Client: My target is bacterial diheme cytochrome c-553: MKTTLQKVKAAAAVFASSAICLFMVQCTTPQKPAEKAAKTQDEMIARGKYMVTIGGCHDCHSPKVFGPMGPEPDSTKALSGHPASGPGPSIDTNALHPGWGYIAGADLTSWLGPWGISYTMNLTPDSATGIGAWTEENFMNALRKGKHLGLDGGRPILPPMPWQMIRQMTDEDLKSVYAYLRTLPAISNQIPAPVAPPDVMAMAMKK

The starting design is a 71-residue minibinder: MKIVLKENAKYKVENPQDELIVARRAYEELKEKLGEEEGEEIMEEVIDVMRDWYYNNPDKPFQFDLEDDDD

Modelled complex:
């Protein structure tokens, strides 16, 4: 009777110990990393603002104010591209040499290079002159493909716009940039068409 | 002088991003050889051919020589 009761108690103890070990193993098992939650719209906008700031978009896409510390982005015109009232770029092609790839206008919104003349785009959400009529897909594909609106027949994105580096951003980060740009004040600013190299040459000859 | 399109030409635009440098070099050589007025006249013809090529053949290299008129 004691031997049978002792075997039952030992079996119960072994079973309870096995249950405790299984519970302890579950408690000590490395927890799988939590699945990454999708960003909220506010988190995307904050990320997009950070990426725009460190990515240097203001350096070329924002008109400047010139003060004692040099040029700074004009906060009233931020990311509105080449100002319509500004002086045109230099057409002095004599400054272009092997070893000098291009010449920037003083505000960095116009550029003379071997590709001709390029102007920085209006990135504000103005429908007629900025990206306001662009879909997220248009924006993503423009930077992935280096073409206006991301269309096969679209105009190439010209130097010095570093789309070849920007295209390497994650989809989430590109979407975050788009989300941020959509929050900007819409600024009506029509950007001139780029000037092709033969037309730059024609202009330079007539100067 | 006349513009001649051919392979392995003196003036080569293999990349559209180099076209302005090539155009400028051609113009400086035309001015040196022919003087400013005649050099400009020939360069205007070169520019017209370059413009036509630029818009109609954007993915193909543009190459040309400048040859004397014998006739």
């Amino acid at each position: 009777m004691k031997t049978t009761l002792q075997k039952v108690k030992a079996a119960a103890a072994v079973f309870a110990s096995s249950a405790i070990c299984l519970f302890m193993v579950q408690c000590t098992t490395p927890q799988k990393p939590a699945e990454k939650a999708a960003k909220t719209q506010d988190e995307m906008i904050a990320r997009g603002k950070y990426m725009v700031t460190i990515g240097g978009c203001h350096d070329c896409h924002s008109p400047k104010v010139f003060g004692p510390m040099g040029p700074e982005p004009d906060s009233t015109k931020a990311l509105s591209g080449h100002p319509a009232s500004g002086p045109g770029p230099s057409i002095d092609t004599n400054a272009l040499h092997p070893g000098w790839g291009y010449i920037a206008g003083a505000d960095l919104t116009s550029w003379l290079g071997p590709w001709g003349i390029s102007y920085t785009m209006n990135l504000t959400p103005d429908s007629a002159t900025g990206i306001g009529a662009w879909t997220e897909e248009n924006f993503m594909n423009a930077l992935r493909k280096g073409k206006h609106l991301g269309l096969d027949g679209g105009r190439p994105i010209l130097p010095p716009m570093p789309w070849q580096m920007i295209r390497q951003m994650t989809d989430e980060d590109l979407k975050s940039v788009y989300a941020y740009l959509r929050t900007l004040p819409a600024i009506s600013n029509q950007i001139p068409a780029p000037v092709a190299p033969p037309d730059v040459m024609a202009m330079a000859m007539k100067k | 002088m006349k513009i001649v399109l051919k392979e392995n030409a003196k003036y080569k635009v293999e990349n559209p991003q180099d076209e302005l440098i090539v155009a400028r070099r051609a113009y400086e050589e035309l001015k040196e050889k022919l003087g400013e007025e005649e050099g400009e006249e020939i360069m205007e013809e070169v520019i017209d051919v370059m413009r036509d090529w630029y818009y109609n053949n954007p993915d193909k290299p543009f190459q040309f020589d400048l040859e004397d008129d014998d006739d």

How does it sit?

Consultant: All structures and outcomes here are computed predictions, with no measurements behind them. Two binder helices cover a largely nonpolar target surface. On helix 1, L20 nestles among the target's T93, L96, P114, P197, V200 and M201, while R24 hydrogen-bonds to the target backbone. On helix 2, I47 lies against the target helix from P198 to M205, and R51 forms a salt bridge with D199. Throughout, residues numbered above 71 are the target's; the others I name are the binder's.

Client: Does Q to V at position 17, with E to V at position 40, retain, exceed or fall short of the starting design's binding?

Consultant: It is predicted to fall short. Q17 makes a backbone hydrogen bond with the target's W115, and E40 rests against M205. Valine favors helices less than glutamate does, which may matter at position 40, but this design has no reliable pose to help separate the replacements. The start remains the working design.

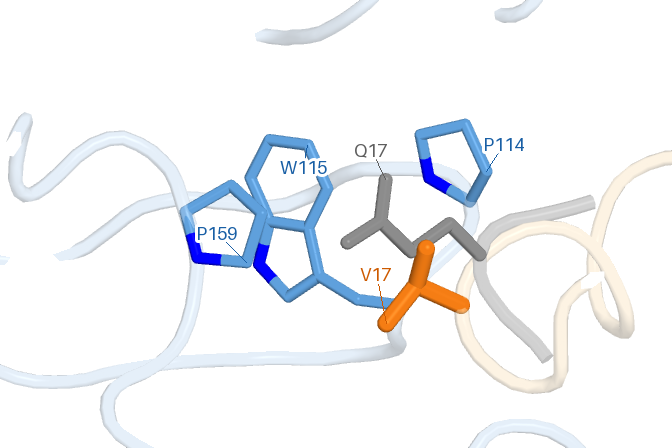
Q to V at position 17, with the old side chain gray, the new one orange, and target residues P114, W115 and P159 blue. In every panel, a dashed line is a polar contact in that particular model; the text counts only contacts that most of the models share.

Client: Does L to P at position 20, with E to D at position 40, make a stronger binder?

Consultant: No, a far weaker one is predicted, with no dependable placement. L20 fills the central nonpolar patch and shares a backbone hydrogen bond with the target's P114. Proline lacks leucine's reach and its backbone NH, so it could disturb both, while the shorter aspartate might lose M205.

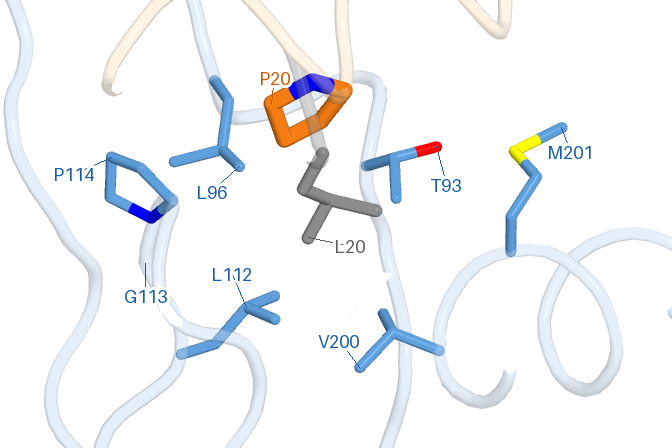
L to P at position 20, near target residues L96, P114, V200 and M201.

Client: I to W at position 21 and M to F at position 43: keep or toss?

Consultant: Toss; predicted binding worsens sharply. I21 touches the target's P114, and M43 touches M205. Bulky, rigid rings may fit poorly in those spaces, although the new contacts are uncertain.

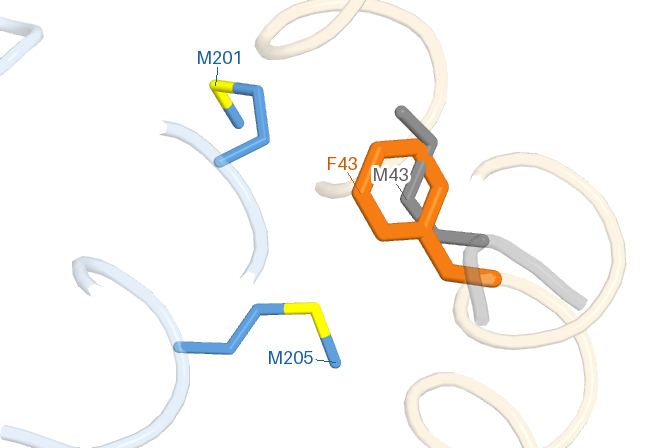
M to F at position 43, beside target residues M201 and M205.

Client: What is the expected effect of R to Q at position 24 plus M to I at position 43?

Consultant: They are expected to diminish binding greatly. R24 hydrogen-bonds to the target backbone at T93 and L96. Glutamine may not reach as far, and branched isoleucine may meet M205 less easily than flexible methionine. Without a trustworthy pose, both ideas are inferences.

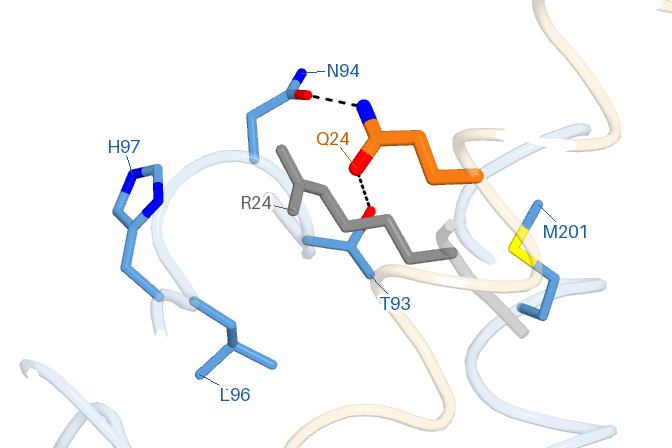
R to Q at position 24, near target residues T93, N94 and L96.

Client: Predict the consequence for target engagement of Y to F at position 27 and M to V at position 50.

Consultant: Probably much weaker engagement. Y27 lies across the target's M201 and M205, while M50 only grazes P198. Losing a hydroxyl and shrinking a peripheral side chain look mild, and with no settled pose, the contacts don't explain so large a drop.

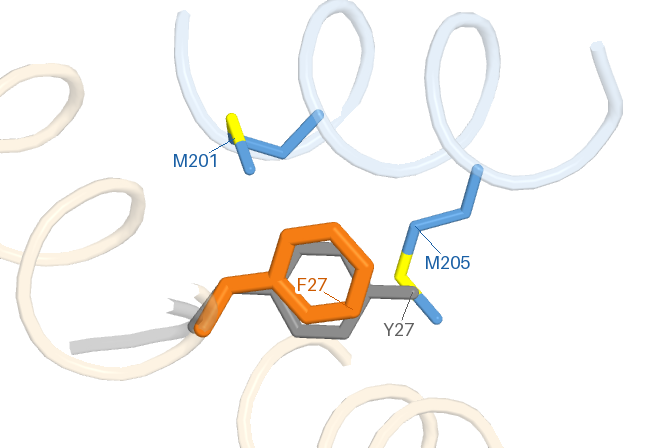
Y to F at position 27, beside target residues M201 and M205.

Client: How does L to M at position 20, with R to D at position 51, compare with the working design?

Consultant: Its predicted binding falls far short, and its placement is unclear. Aspartate puts a negative charge where R51 pairs with the target's D199, plausibly turning attraction into repulsion. Methionine stays nonpolar but may fill leucine's site less well.

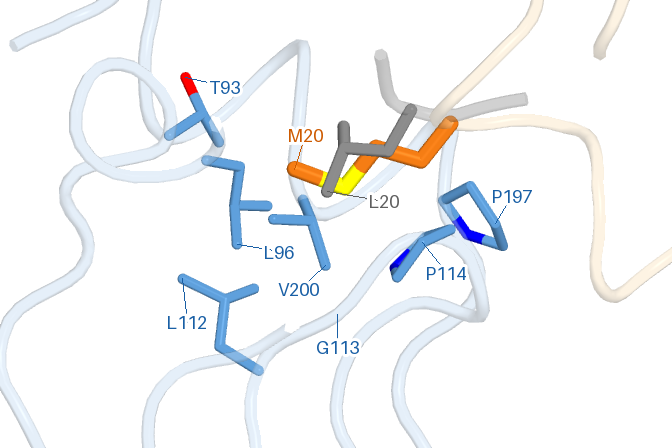
L to M at position 20, among target residues T93, L96, P114 and V200.

Client: Is binding stronger with Q to R at position 17, E to G at position 40 and Y to W at position 54?

Consultant: No, it is computed to be far weaker. The original residues meet the target at W115, M205 and the A196–P197 pair, respectively. Glycine could loosen helix 2, and the larger side chains could crowd their neighbors, but no firm pose distinguishes these possibilities.

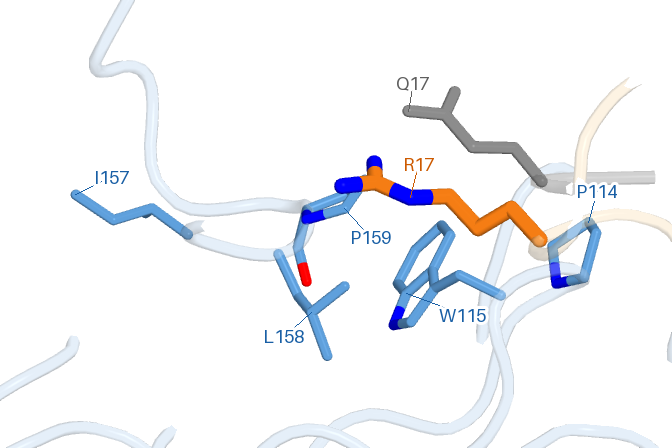
Q to R at position 17, overlaid on the working design's pose near target residues P114, W115 and L158.

Client: Keep or toss L to W at position 20, R to V at position 24 and R to K at position 51?

Consultant: Toss; modelled binding is much worse, with no convincing arrangement on the target. Tryptophan may overfill the L20 site, valine cannot make R24's side-chain hydrogen bonds, and lysine keeps the charge that suits D199 but changes its geometry.

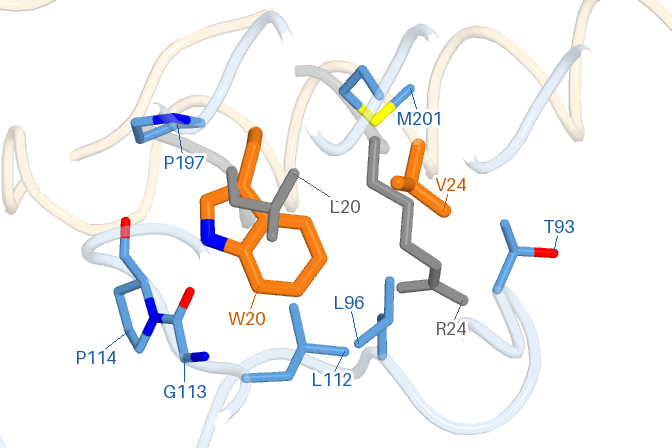
L to W at position 20 and R to V at position 24, near target residues T93, L96, P114 and M201.

Client: What should I expect from E to D at position 28?

Consultant: Essentially no effect on predicted binding. E28 merely brushes the target's N94, and the shorter aspartate has no lasting contact, so that touch appears dispensable. The working design stays unchanged.

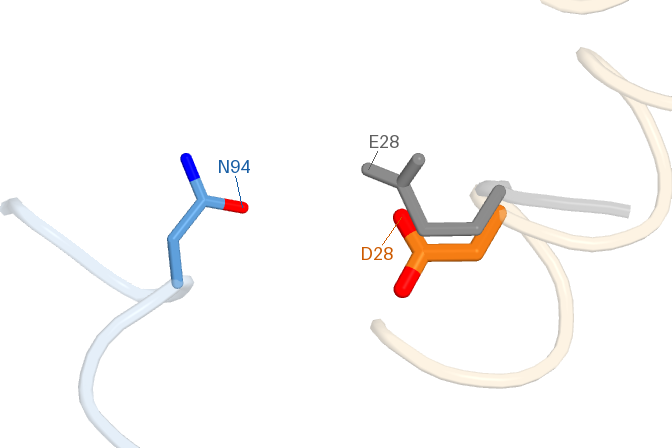
E to D at position 28, with target residue N94.

Client: What happens to engagement with E to T at position 44 and I to V at position 47?

Consultant: It probably weakens in the predicted complex. Position 44 skims the target's M205 either way. I47 reaches P198, M201, A202 and M205, whereas valine, one carbon smaller, keeps only the first two. The binder's E40 also loses M205. Thinner coverage of the target helix is a likely cause.

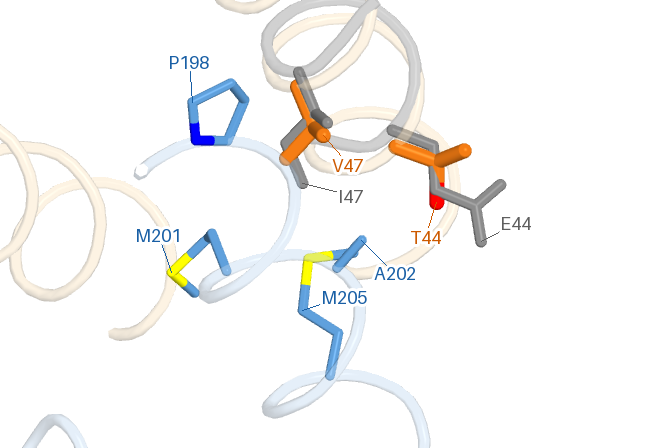
I to V at position 47 and E to T at position 44, facing target residues P198, M201, A202 and M205.

Client: Does L to K at position 20 retain, exceed or fall short of the working design's binding?

Consultant: It falls far short in the prediction, and no reliable pose emerges. Leucine's target neighbors, including L96, P114, V200 and M201, offer little to compensate for burying a charge. Because this replacement stands alone, it points directly to the importance of position 20.

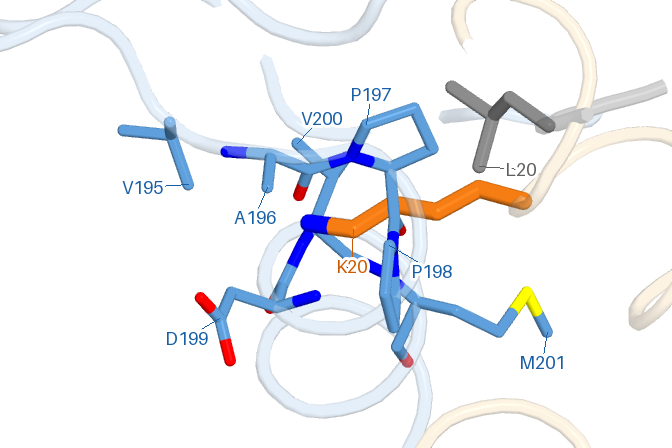
L to K at position 20, overlaid on the working design's pose near target residues P197, V200 and M201.

Client: Does D to E at position 18 give a stronger binder?

Consultant: Yes, it is predicted to be stronger. This loop residue keeps its charge and gains one methylene, yet only grazes the target's P114 before and after, so the contacts don't explain the gain. The working design now carries E18.

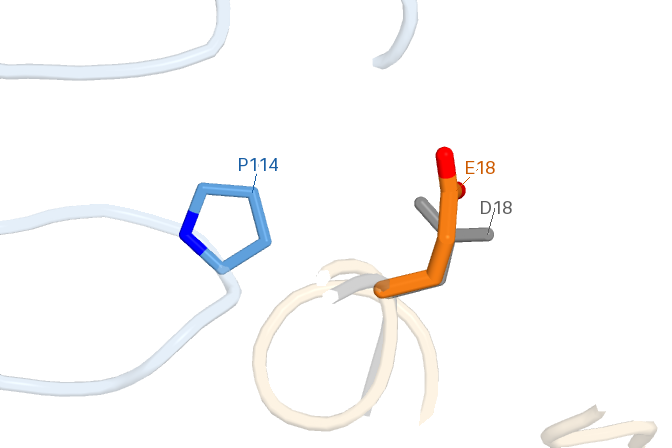
D to E at position 18, beside target residue P114.

Client: E to L at position 18, E to D at position 19 and E to K at position 40: keep or toss?

Consultant: Toss; computed binding drops steeply. E18 brushes the target's P114, E19 rests on P197, and E40 on M205. The replacements alter charge considerably and put a poorer helix former at position 19, but the pose is too uncertain to identify a cause.

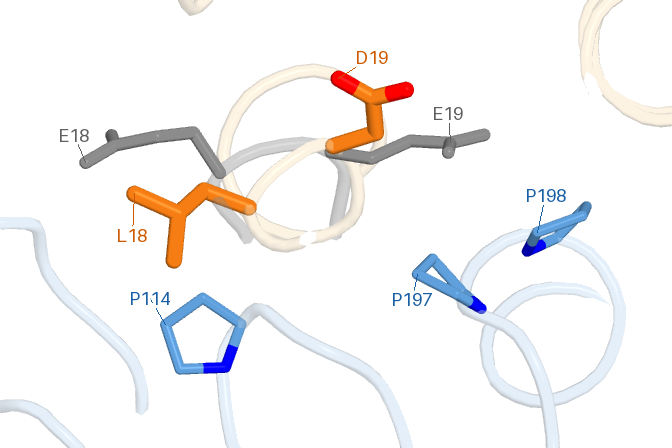
E to D at position 19 and E to L at position 18, near target residues P114, P197 and P198.

Client: What is the expected effect of P to V at position 16 with E to H at position 40?

Consultant: They are expected to diminish binding. H40 keeps the contact with the target's M205 and adds a hydrogen bond to its backbone, while V16 loses proline's light touches on P114, W115 and P197. Proline's rigidity may help shape the binder loop; an added hydrogen bond does not guarantee a net gain.

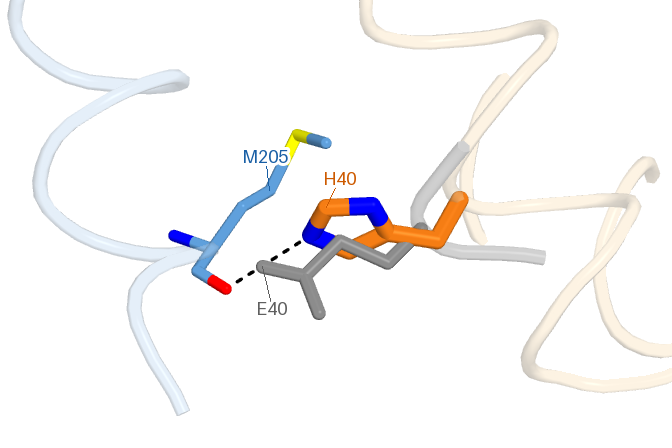
E to H at position 40, beside target residue M205.

Client: Predict how E to L at position 19 and R to E at position 25 affect engagement.

Consultant: Stronger engagement is predicted. Where E19 meets the target's P197, L19 meets P198, and a nonpolar side chain plausibly suits these proline rings better. The gain comes even though L20 and I21 lose their contacts with P114. Position 25 has no stable target contact either way, but its charge reversal could contribute indirectly. Both replacements join the working design.

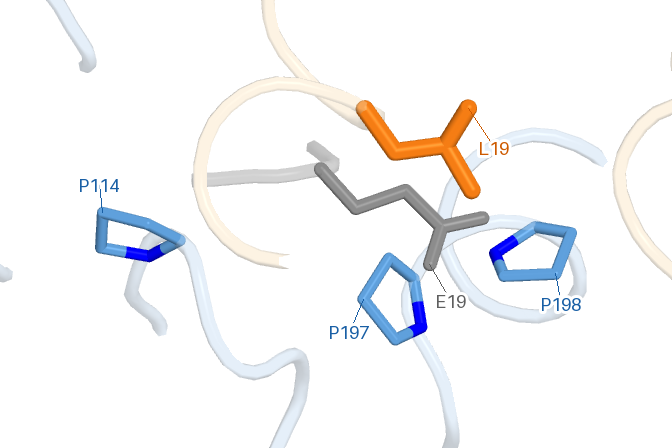
E to L at position 19, near target residues P114, P197 and P198.

Client: How does Q to M at position 17 measure up against that design?

Consultant: It retains about the same predicted binding. Q17 now only skims the target's P114. Methionine settles against P114 and W115, and the binder's L19 picks up P197, yet the extra contact brings no clear benefit. The working design keeps Q17.

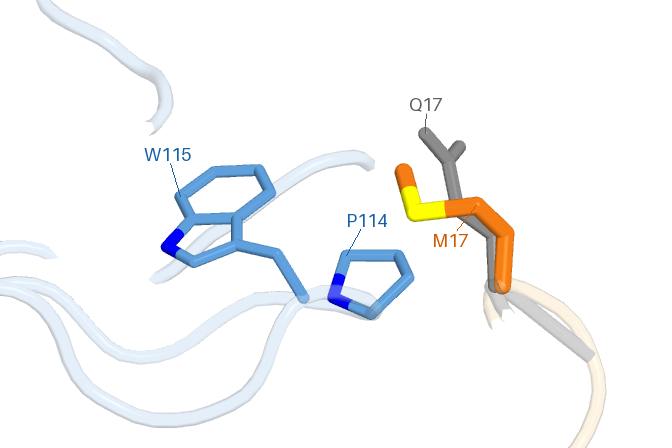
Q to M at position 17, beside target residues P114 and W115.

Client: Is the binder stronger with R to I at position 24, E to V at position 44 and I to L at position 47?

Consultant: Yes, modelled binding is stronger. I24 trades arginine's hydrogen bonds to the target backbone for nonpolar contact with T93 and L96. L47 keeps isoleucine's partners, and V44 still only grazes M205. The binder's Q17 also regains its backbone bond with W115 and leans against W115 and L158. A better nonpolar fit may be responsible, though no single replacement can take credit. All three enter the working design.

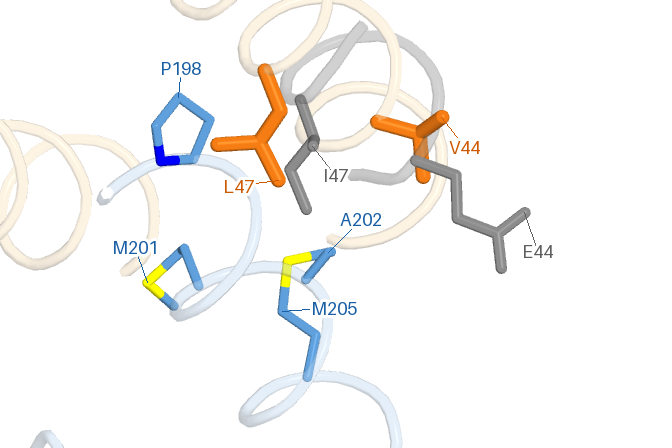
I to L at position 47 and E to V at position 44, facing target residues P198, M201, A202 and M205.

Client: P to Q at position 16 and L to V at position 47: keep or toss?

Consultant: Toss; predicted binding worsens greatly. V47 holds only the target's M201, giving up P198, A202 and M205. Q16 touches as lightly as proline does, but neighboring Q17 loses its W115 hydrogen bond and its contacts with L158 and P159. New contacts from Y54 to P198 and Y55 to D199 apparently cannot compensate.

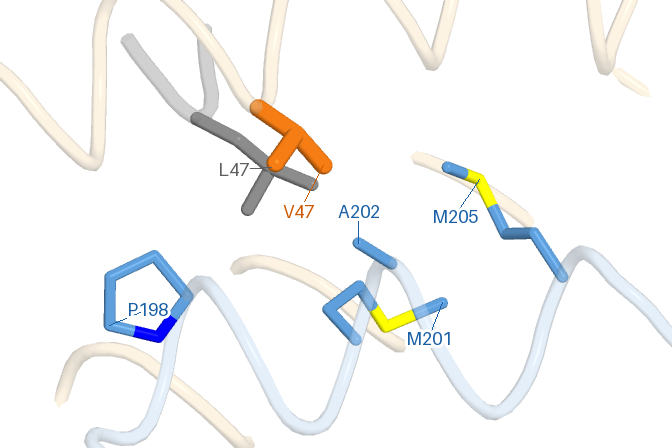
L to V at position 47, facing target residues P198, M201, A202 and M205.

Client: Which design is best overall?

Consultant: The one carrying E18, L19, I24, E25, V44 and L47. Its predicted binding is far better than the starting design's, and its interface is modelled with confidence. Its sequence is: MKIVLKENAKYKVENPQELLIVAIEAYEELKEKLGEEEGEEIMVEVLDVMRDWYYNNPDKPFQFDLEDDDD

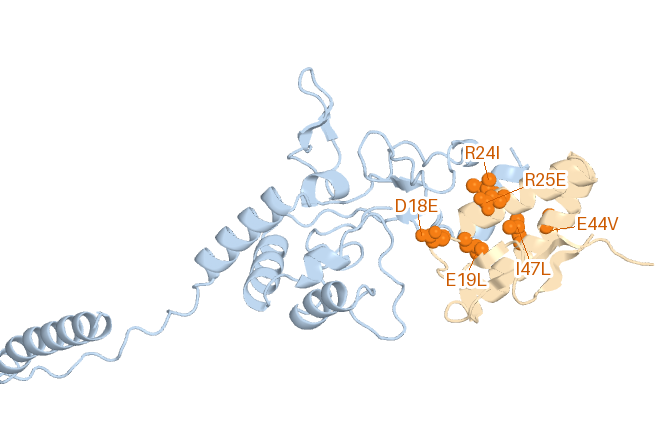
The whole final complex, with the target pale blue, the binder pale orange, and side chains that differ from the start as orange spheres.

Client: What does this target want from a binder?

Consultant: The predictions favor well-fitted nonpolar side chains against its prolines and methionines. On helix 1, L20 is central, with L19 against the target's P197 and P198, I21 against L96 and P114, and I24 against T93 and L96. On helix 2, leucine or isoleucine at position 47 spans P198 to M205. The binder's Y27, M43 and Y54 extend this surface, Q17's backbone bonds to W115, and R51 supplies a positive charge opposite D199. Glutamate is favored over aspartate at position 18, for reasons the contacts leave open.

The clearest thing to avoid is lysine at position 20. Designs with proline, methionine or tryptophan there, valine at 47, aspartate at 51, or aromatic rings at 21 and 43 also fare worse in the predictions, although each carries other replacements too. Fit appears to matter more than simply adding bulk or contacts.